Substitutions in a nanobody directed at a Planctomycetota Fe-S oxidoreductase

This site on an Fe-S oxidoreductase from Planctomycetota sets a helix rich in charged side chains beside a largely nonpolar surface of methionine, leucine and alanine. A binder must cover the nonpolar part without stripping water from charges that it leaves unpaired.

Target sequence: MVGGCEESKRIRRKELRKVAEIYDWIDQQLASHGNLAGQCDACGRCCDFDTYDHRLYVTGPELMYLAAGLNVEKLRPMPSGRCPYNIDGKCSVYEYRFAGCRIFCCKGDVDFQSRLSEAVLKKLKSLCTELGIPYLYRDLASALNELSIG

Starting binder, a 125-residue nanobody: DVQLVESGGGLVQPGGSLRLSCAASGFTIYRAGMGWFRQAPGKEREFIGAILAIYGETYYAVSEKGRFTISRDNSKNTLYLQMNSLRPEDTAVYYCAAAERVPLDFDEPEVYKYWGQGTLVTVSS

In silico complex, binder last:
Amino acid sequence: MVGGCEESKRIRRKELRKVAEIYDWIDQQLASHGNLAGQCDACGRCCDFDTYDHRLYVTGPELMYLAAGLNVEKLRPMPSGRCPYNIDGKCSVYEYRFAGCRIFCCKGDVDFQSRLSEAVLKKLKSLCTELGIPYLYRDLASALNELSIG
Amino acid sequence: DVQLVESGGGLVQPGGSLRLSCAASGFTIYRAGMGWFRQAPGKEREFIGAILAIYGETYYAVSEKGRFTISRDNSKNTLYLQMNSLRPEDTAVYYCAAAERVPLDFDEPEVYKYWGQGTLVTVSS
């Protein structure tokens, strides 16, 4: 409603910029707390959520960042508990990884990862409030399946 | 291969209504964003409105001011343009378009990779 097409374009650009800033902030936290962040062997096992008995939840801004950066032919549904972007043990959308994927390390400190995740979600929610966009928070499979179907 | 096929055009009297359809096939390309454009003879292609992924919001050119409504039926992979209160100046070929990725400049034709062949709408007595 507010601002028409030009305002909507401004909001979307700011959304993408702020998501990138949040992702950079995550990288800085991981670098400054290396002993707690852990070192990933890049084995790809954590992308099998059934194996790790956990679920990845994602927000609208994270989904927008992925969808704006990828050709739609690369968007995949998630019919199982395994991330569809795990190709041969590697993330095929690495540059656009969700916050949870950037934070999680099976060798990292659980309390540190939990605190970092809560801080990141606060930042993402504040972004939505500031820009007046809906806060969507859904498990990865639901989000990807809706995006893949439209 | 992505294909977009518009239908529903025709001759309508001023004040009338039409609903245009855009059937999409191939990849589910419309998920990123789809738009409606029109082109009258001797004029440049004009943005009508768009629907974008993620938040599902629709955007309209200011000139349309509530006469046109974009909707979609995901089960039929089809985008619609409901046009009401039609005027002779709405006479044009109407195109649907789909973006390759979520378009930031969604009112610019250059951000849309896939285009239909168009359907003619004539508003005349």

All structures and effects on binding are computed, so they are presumably reasonable estimates rather than measurements. Numbering is sequential along each chain, not by an antibody scheme, and residues belong to the binder unless labelled as the target's. Each step modifies the baseline, the best design so far.

Step 1. Bearing the T28→N and R31→S substitutions in CDR1, the binder is predicted to bind with about unchanged strength. N28 trades packing against target I149 for hydrogen bonds to the backbone of target E146 and S148. S31 bonds to the backbone of target L147, where R31 reaches that of target V72. The exchanges appear to balance, and neither is kept.

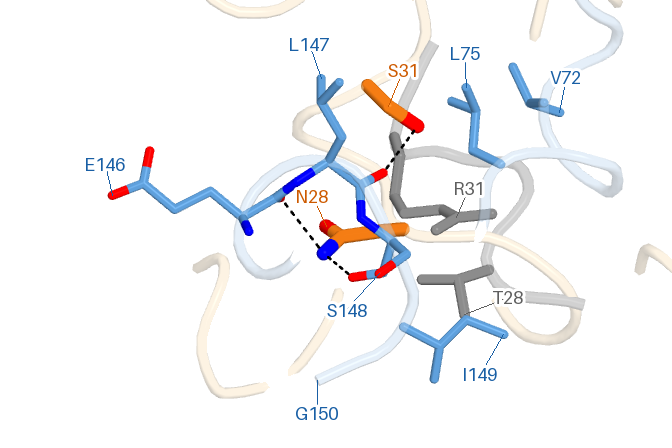
T28→N and R31→S near target V72 and E146 to G150, with old side chains gray, new ones orange and target residues blue. Only one of the repeated predictions is pictured each time, with dashes for its possible hydrogen bonds; the text goes by what most predictions agree on, which may be fewer bonds.

Step 2. The predicted effect of Y30→H with E100→H is to reduce binding greatly. In the baseline, Y30 in CDR1 only grazes target I149 and G150, while E100 in CDR3 hydrogen-bonds to target N71 and the V72 backbone. The variant cannot be placed reliably, so the cause remains open, and both substitutions are dropped.

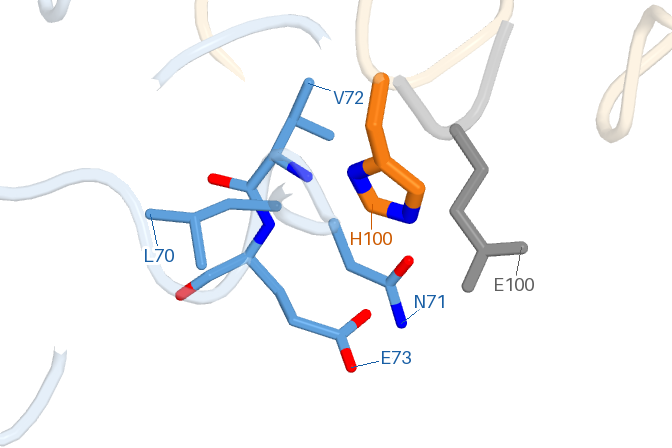
E100→H beside target L70 to E73, with the variant laid onto the baseline pose.

Step 3. As a variant of the baseline, T28→S with R101→V is a weaker predicted binder and is set aside. Serine lacks a methyl group that may help T28 rest against target I149, and valine cannot reproduce the side-chain hydrogen bonding of R101 in CDR3 to target N71. Either could matter, but the variant's placement is uncertain.

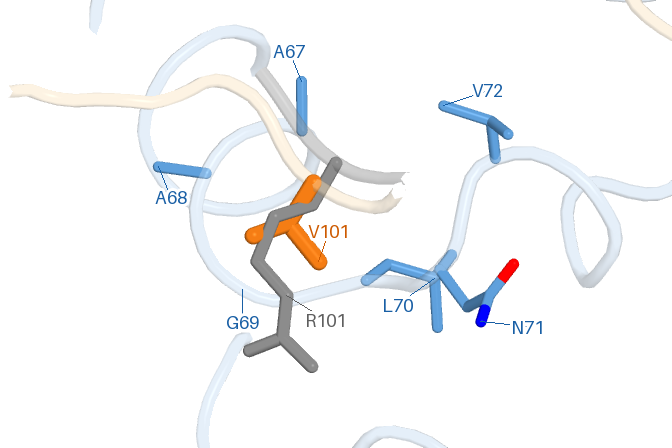
R101→V beside target A67 to V72.

Step 4. With L52→Q in CDR2 and V102→F in CDR3, the binder is expected to bind far less strongly. L52 merely brushes target R12, whereas V102 sits against target M64, A67 and A68 and shares a backbone hydrogen bond with that A67. A phenyl ring may crowd this helix, although no dependable structure confirms it. The baseline stands.

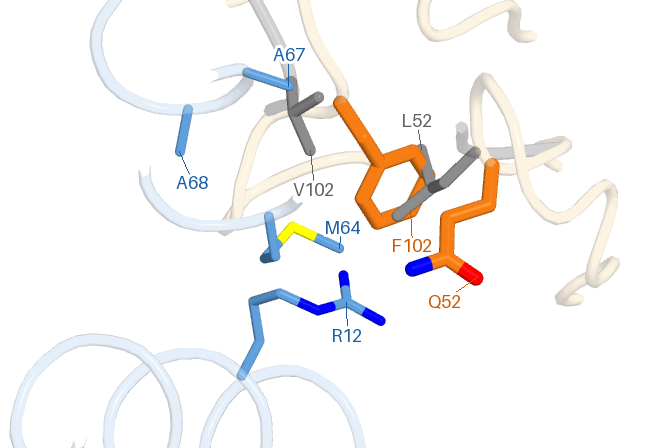
V102→F and L52→Q near target R12, M64, A67 and A68, with the variant laid onto the baseline pose.

Step 5. What I29→F does to modelled binding is reduce it sharply. I29 has no persistent target contact, and the variant has no well-defined position, so contacts do not explain the loss. The ring might disturb the shape of CDR1 in this sequence, and the baseline keeps isoleucine.

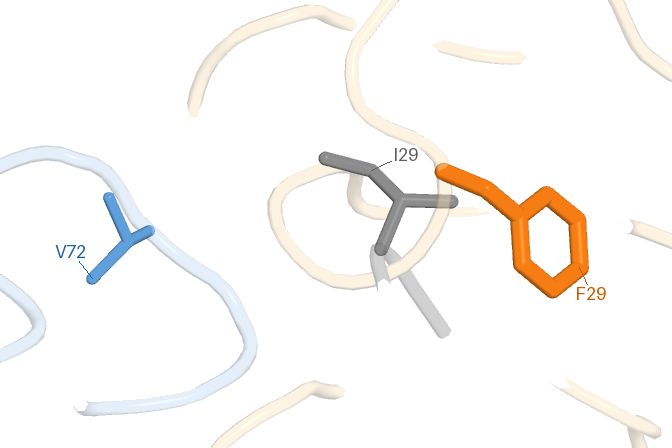
I29→F with target V72.

Step 6. The A99→M variant is computed to be a much weaker binder and is discarded. A99 in CDR3 only skims target V72. A longer side chain could displace the loop, but no reliable complex is available to test that inference.

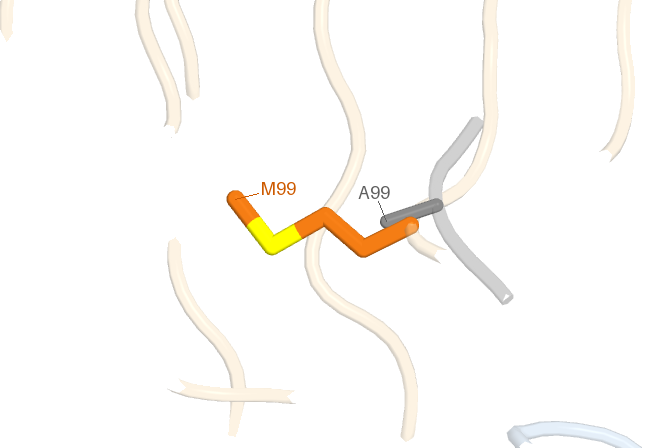
A99→M, with no target residue close enough to be drawn.

Step 7. Bearing L104→I in CDR3, the binder is predicted to bind more strongly. Leucine lies against target R12 and L16; isoleucine retains these and also reaches target K9 and R13, although V102 loses target A68. Branching nearer the backbone may better fit the aliphatic stems of these basic residues. I104 enters the baseline.

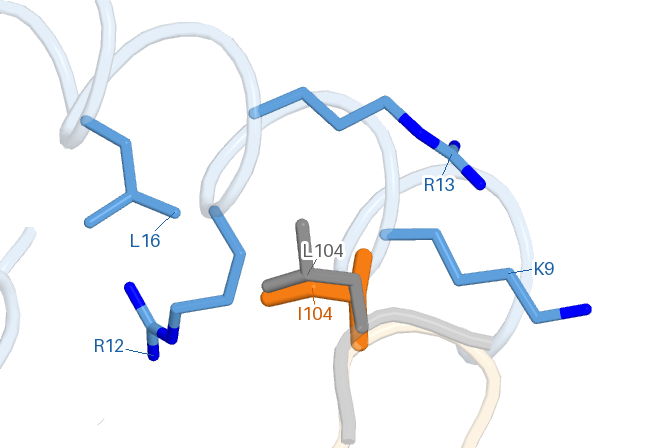
L104→I among target K9, R12, R13 and L16.

Step 8. The computed effect of R31→L with V102→E is to improve binding. Position 31 leaves target E146 and L147 for a nonpolar contact with target L75. E102 preserves the backbone bond to target A67 and adds a salt bridge to target R12. The binder also shifts, bringing Y30 against target L144 and L147. Neither substitution can be credited alone, and both are carried forward.

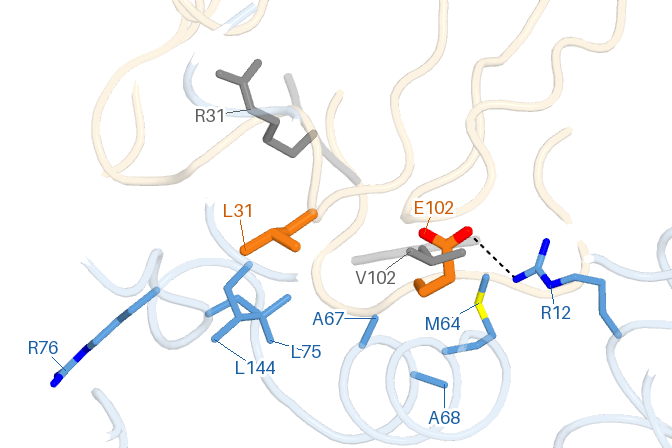
V102→E and R31→L with target R12, M64, A67, A68 and L75.

Step 9. As a variant of this baseline, F27→W with I104→E is a far weaker predicted binder and is not retained. W27 in CDR1 largely loses the contact of F27 with target V72. E104 touches target R12 and L16 but gives up target K9 and R13 and gains no salt bridge, while D105 loses its bridge to target K9. An unpaired carboxylate may be costly here.

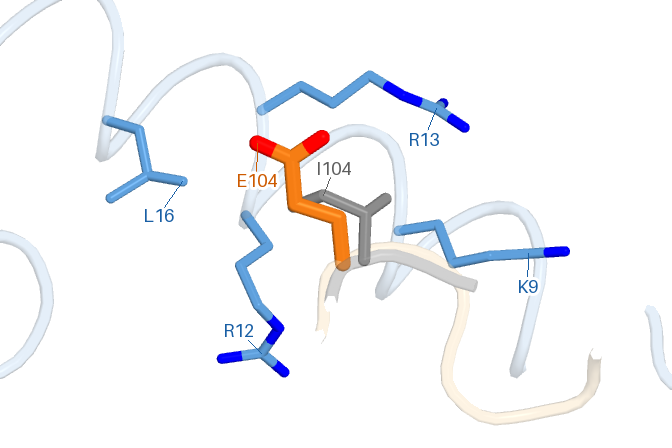
I104→E among target K9, R12, R13 and L16.

Step 10. With Y114→V in CDR3, the binder is expected to bind about as strongly as before. Valine forfeits the tyrosine's packing against target V72 and its hydrogen bond to target E73. These are either dispensable or offset by gains elsewhere, such as T28 meeting target P77. Y114 stays.

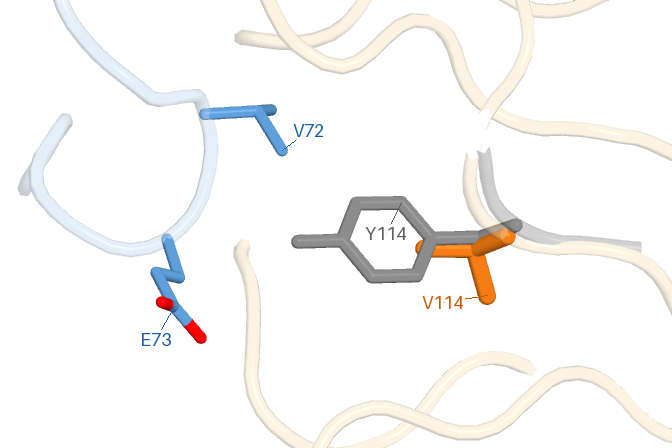
Y114→V beside target V72 and E73.

Step 11. What I29→F with I54→V does to predicted binding is improve it, and both join the baseline. Position 29 still lacks a persistent target contact, and V54 in CDR2 meets target L63 and M64 as isoleucine does, so their own contacts do not explain the gain. Elsewhere, L31 gains target R76 and L147. The contrast with step 5 suggests that the effect of F29 depends on the surrounding sequence.

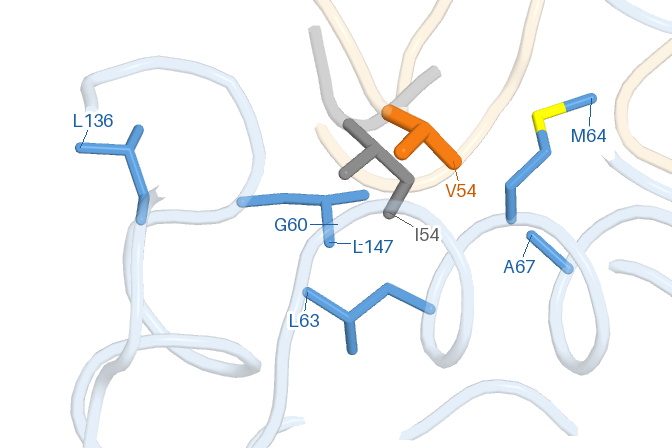
I54→V near target G60, L63, M64 and A67.

Step 12. The reversion E102→V is modelled as a weaker binder than the baseline and is not adopted at this step. Both residues contact target M64 and A67 with the same backbone bond, and valine adds target A68, so local packing does not account for the decline. The loss of L31 contacts with target L75 and R76 may contribute.

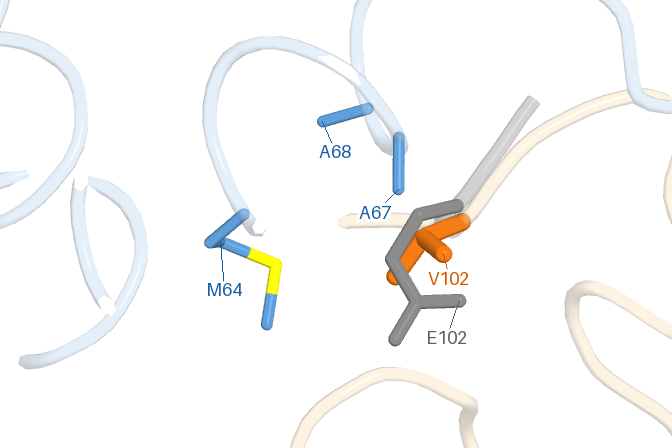
E102→V against target M64, A67 and A68.

Step 13. Bearing E102→V together with K113→D in CDR3, the binder is predicted to bind more strongly, and both are kept. V102 makes the same contacts as in step 12, and comparison with that variant assigns the gain to K113→D. K113 scarcely reaches target E73 and D113 has no stable partner on the target, so the effect is probably indirect. CDR1 rearranges its contacts: L31 loses its packing, F29 meets target K74, and Y30 gains packing and a backbone hydrogen bond with target L75.

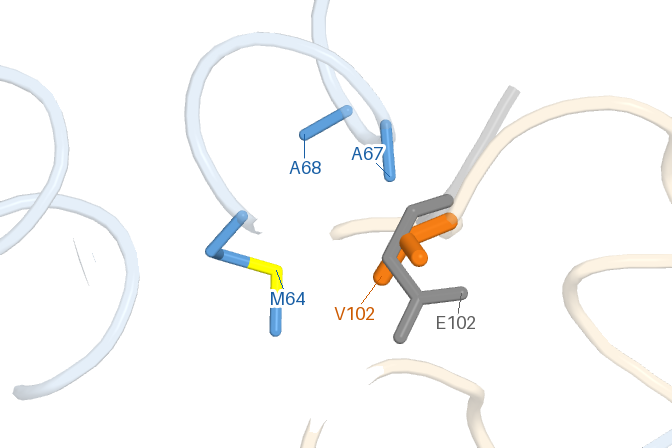
E102→V beside target M64, A67 and A68.

Step 14. The expected effect of Y30→R with V102→E is a large reduction in binding. Y30 lies against target L75, R76, P77 and L147 and bonds to the backbone of target L75 and L144, whereas R30 engages only target N145. E102 loses target A68 and forms no salt bridge. Removal of the ring is a plausible cause, though not isolated, and the baseline is unchanged.

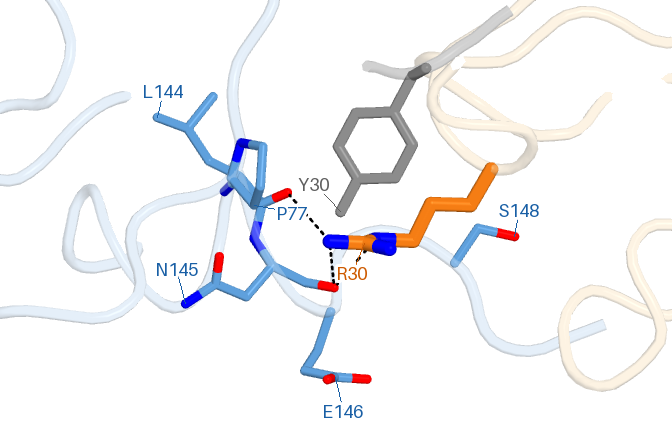
Y30→R near target P77, L144 and N145, with the baseline binder laid onto the variant's pose.

Step 15. As a variant of the baseline, Y30→R with E100→K is a much weaker predicted binder and is dropped. The binder shifts, and R30 abandons target L75 to P77, contacting target E146, L147 and G150. Charge reversal at position 100 removes a salt bridge to target K74, leaving K100 by target N71 and V72. Both losses may contribute.

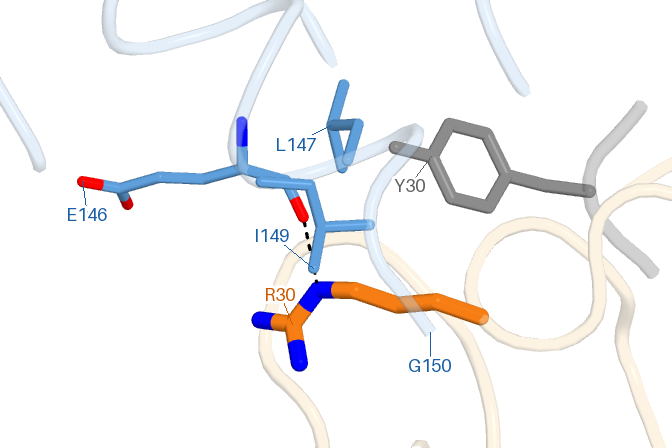
Y30→R near target E146, L147, I149 and G150, with the baseline binder laid onto the variant's pose.

Step 16. With D105→F in CDR3, the binder is computed to bind far less strongly. D105 forms salt bridges with target K9 and R13, which phenylalanine cannot replace. Lost charge pairing is the likely reason, although the variant's geometry is unresolved. D105 is retained.

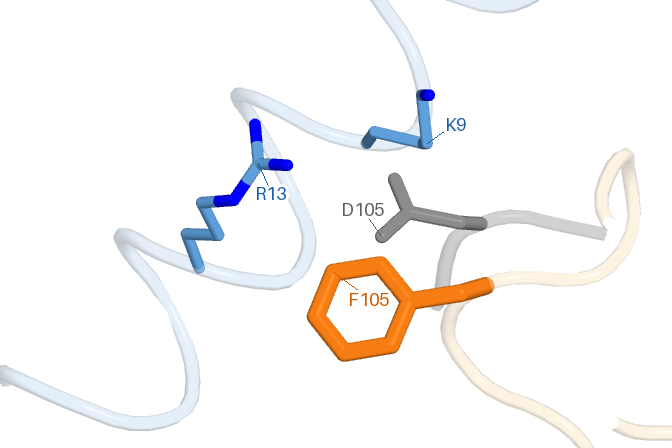
D105→F beside target K9 and R13.

Step 17. What Y55→R with I104→D does to modelled binding is reduce it greatly. Y55 in CDR2 nestles among target R12, E15, G60, M64, I133, P134 and L136, hydrogen-bonding to target E15 and the G60 backbone. R55 forms a salt bridge with target E15 but otherwise keeps only target I133. D104 loses the packing of isoleucine against target R12, R13 and L16. Charge appears to be a poor replacement for this nonpolar contact, and neither substitution is kept.

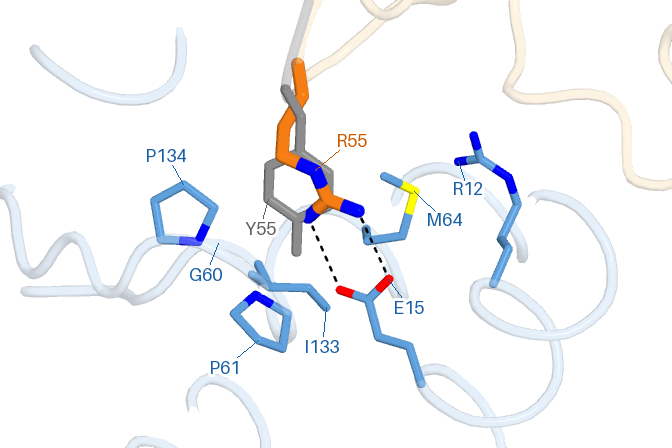
Y55→R among target R12, E15, G60, M64, I133 and P134.

The best design is that of step 13, which is predicted to bind far better than the start and has a confidently modelled interface. It carries I29→F, R31→L, I54→V, L104→I and K113→D, with position 102 back at valine.

Final sequence: DVQLVESGGGLVQPGGSLRLSCAASGFTFYLAGMGWFRQAPGKEREFIGAILAVYGETYYAVSEKGRFTISRDNSKNTLYLQMNSLRPEDTAVYYCAAAERVPIDFDEPEVYDYWGQGTLVTVSS

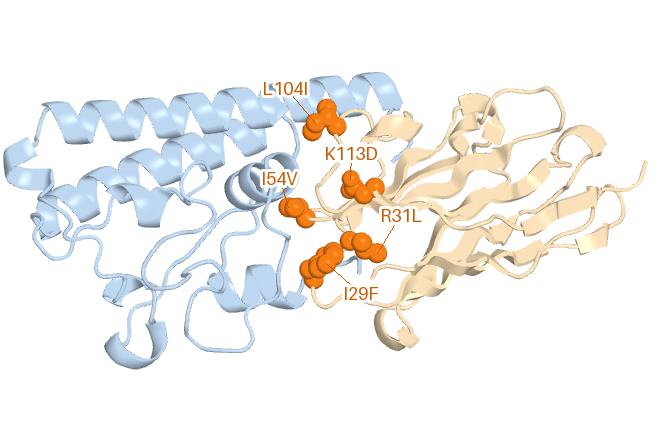
The final complex, with the target pale blue, the binder pale orange and side chains that differ from the start as orange spheres.

The predictions favor tyrosines at positions 30 and 55, where rings combine broad packing with hydrogen bonds, the first around target L75 to P77 and the second between target E15, M64 and P134. Compact V54 and V102 cover the target helix around M64, although glutamate also serves at 102 and is preferred in one background. Along the charged helix, the favored arrangement is nonpolar I104 against target R12, R13 and L16, F106 against target C5 and S8, and acidic D105 and D107 pairing with target K9, with D105 also reaching target R13. E100 pairs with target K74, and aspartate is favored at 113 without a steady contact.

The predictions disfavor an aromatic residue at 105 and methionine at 99. On the weaker evidence of paired substitutions, they also argue against arginine at 30 or 55, an acid at 104, phenylalanine at 102 and loss of the acid at 100.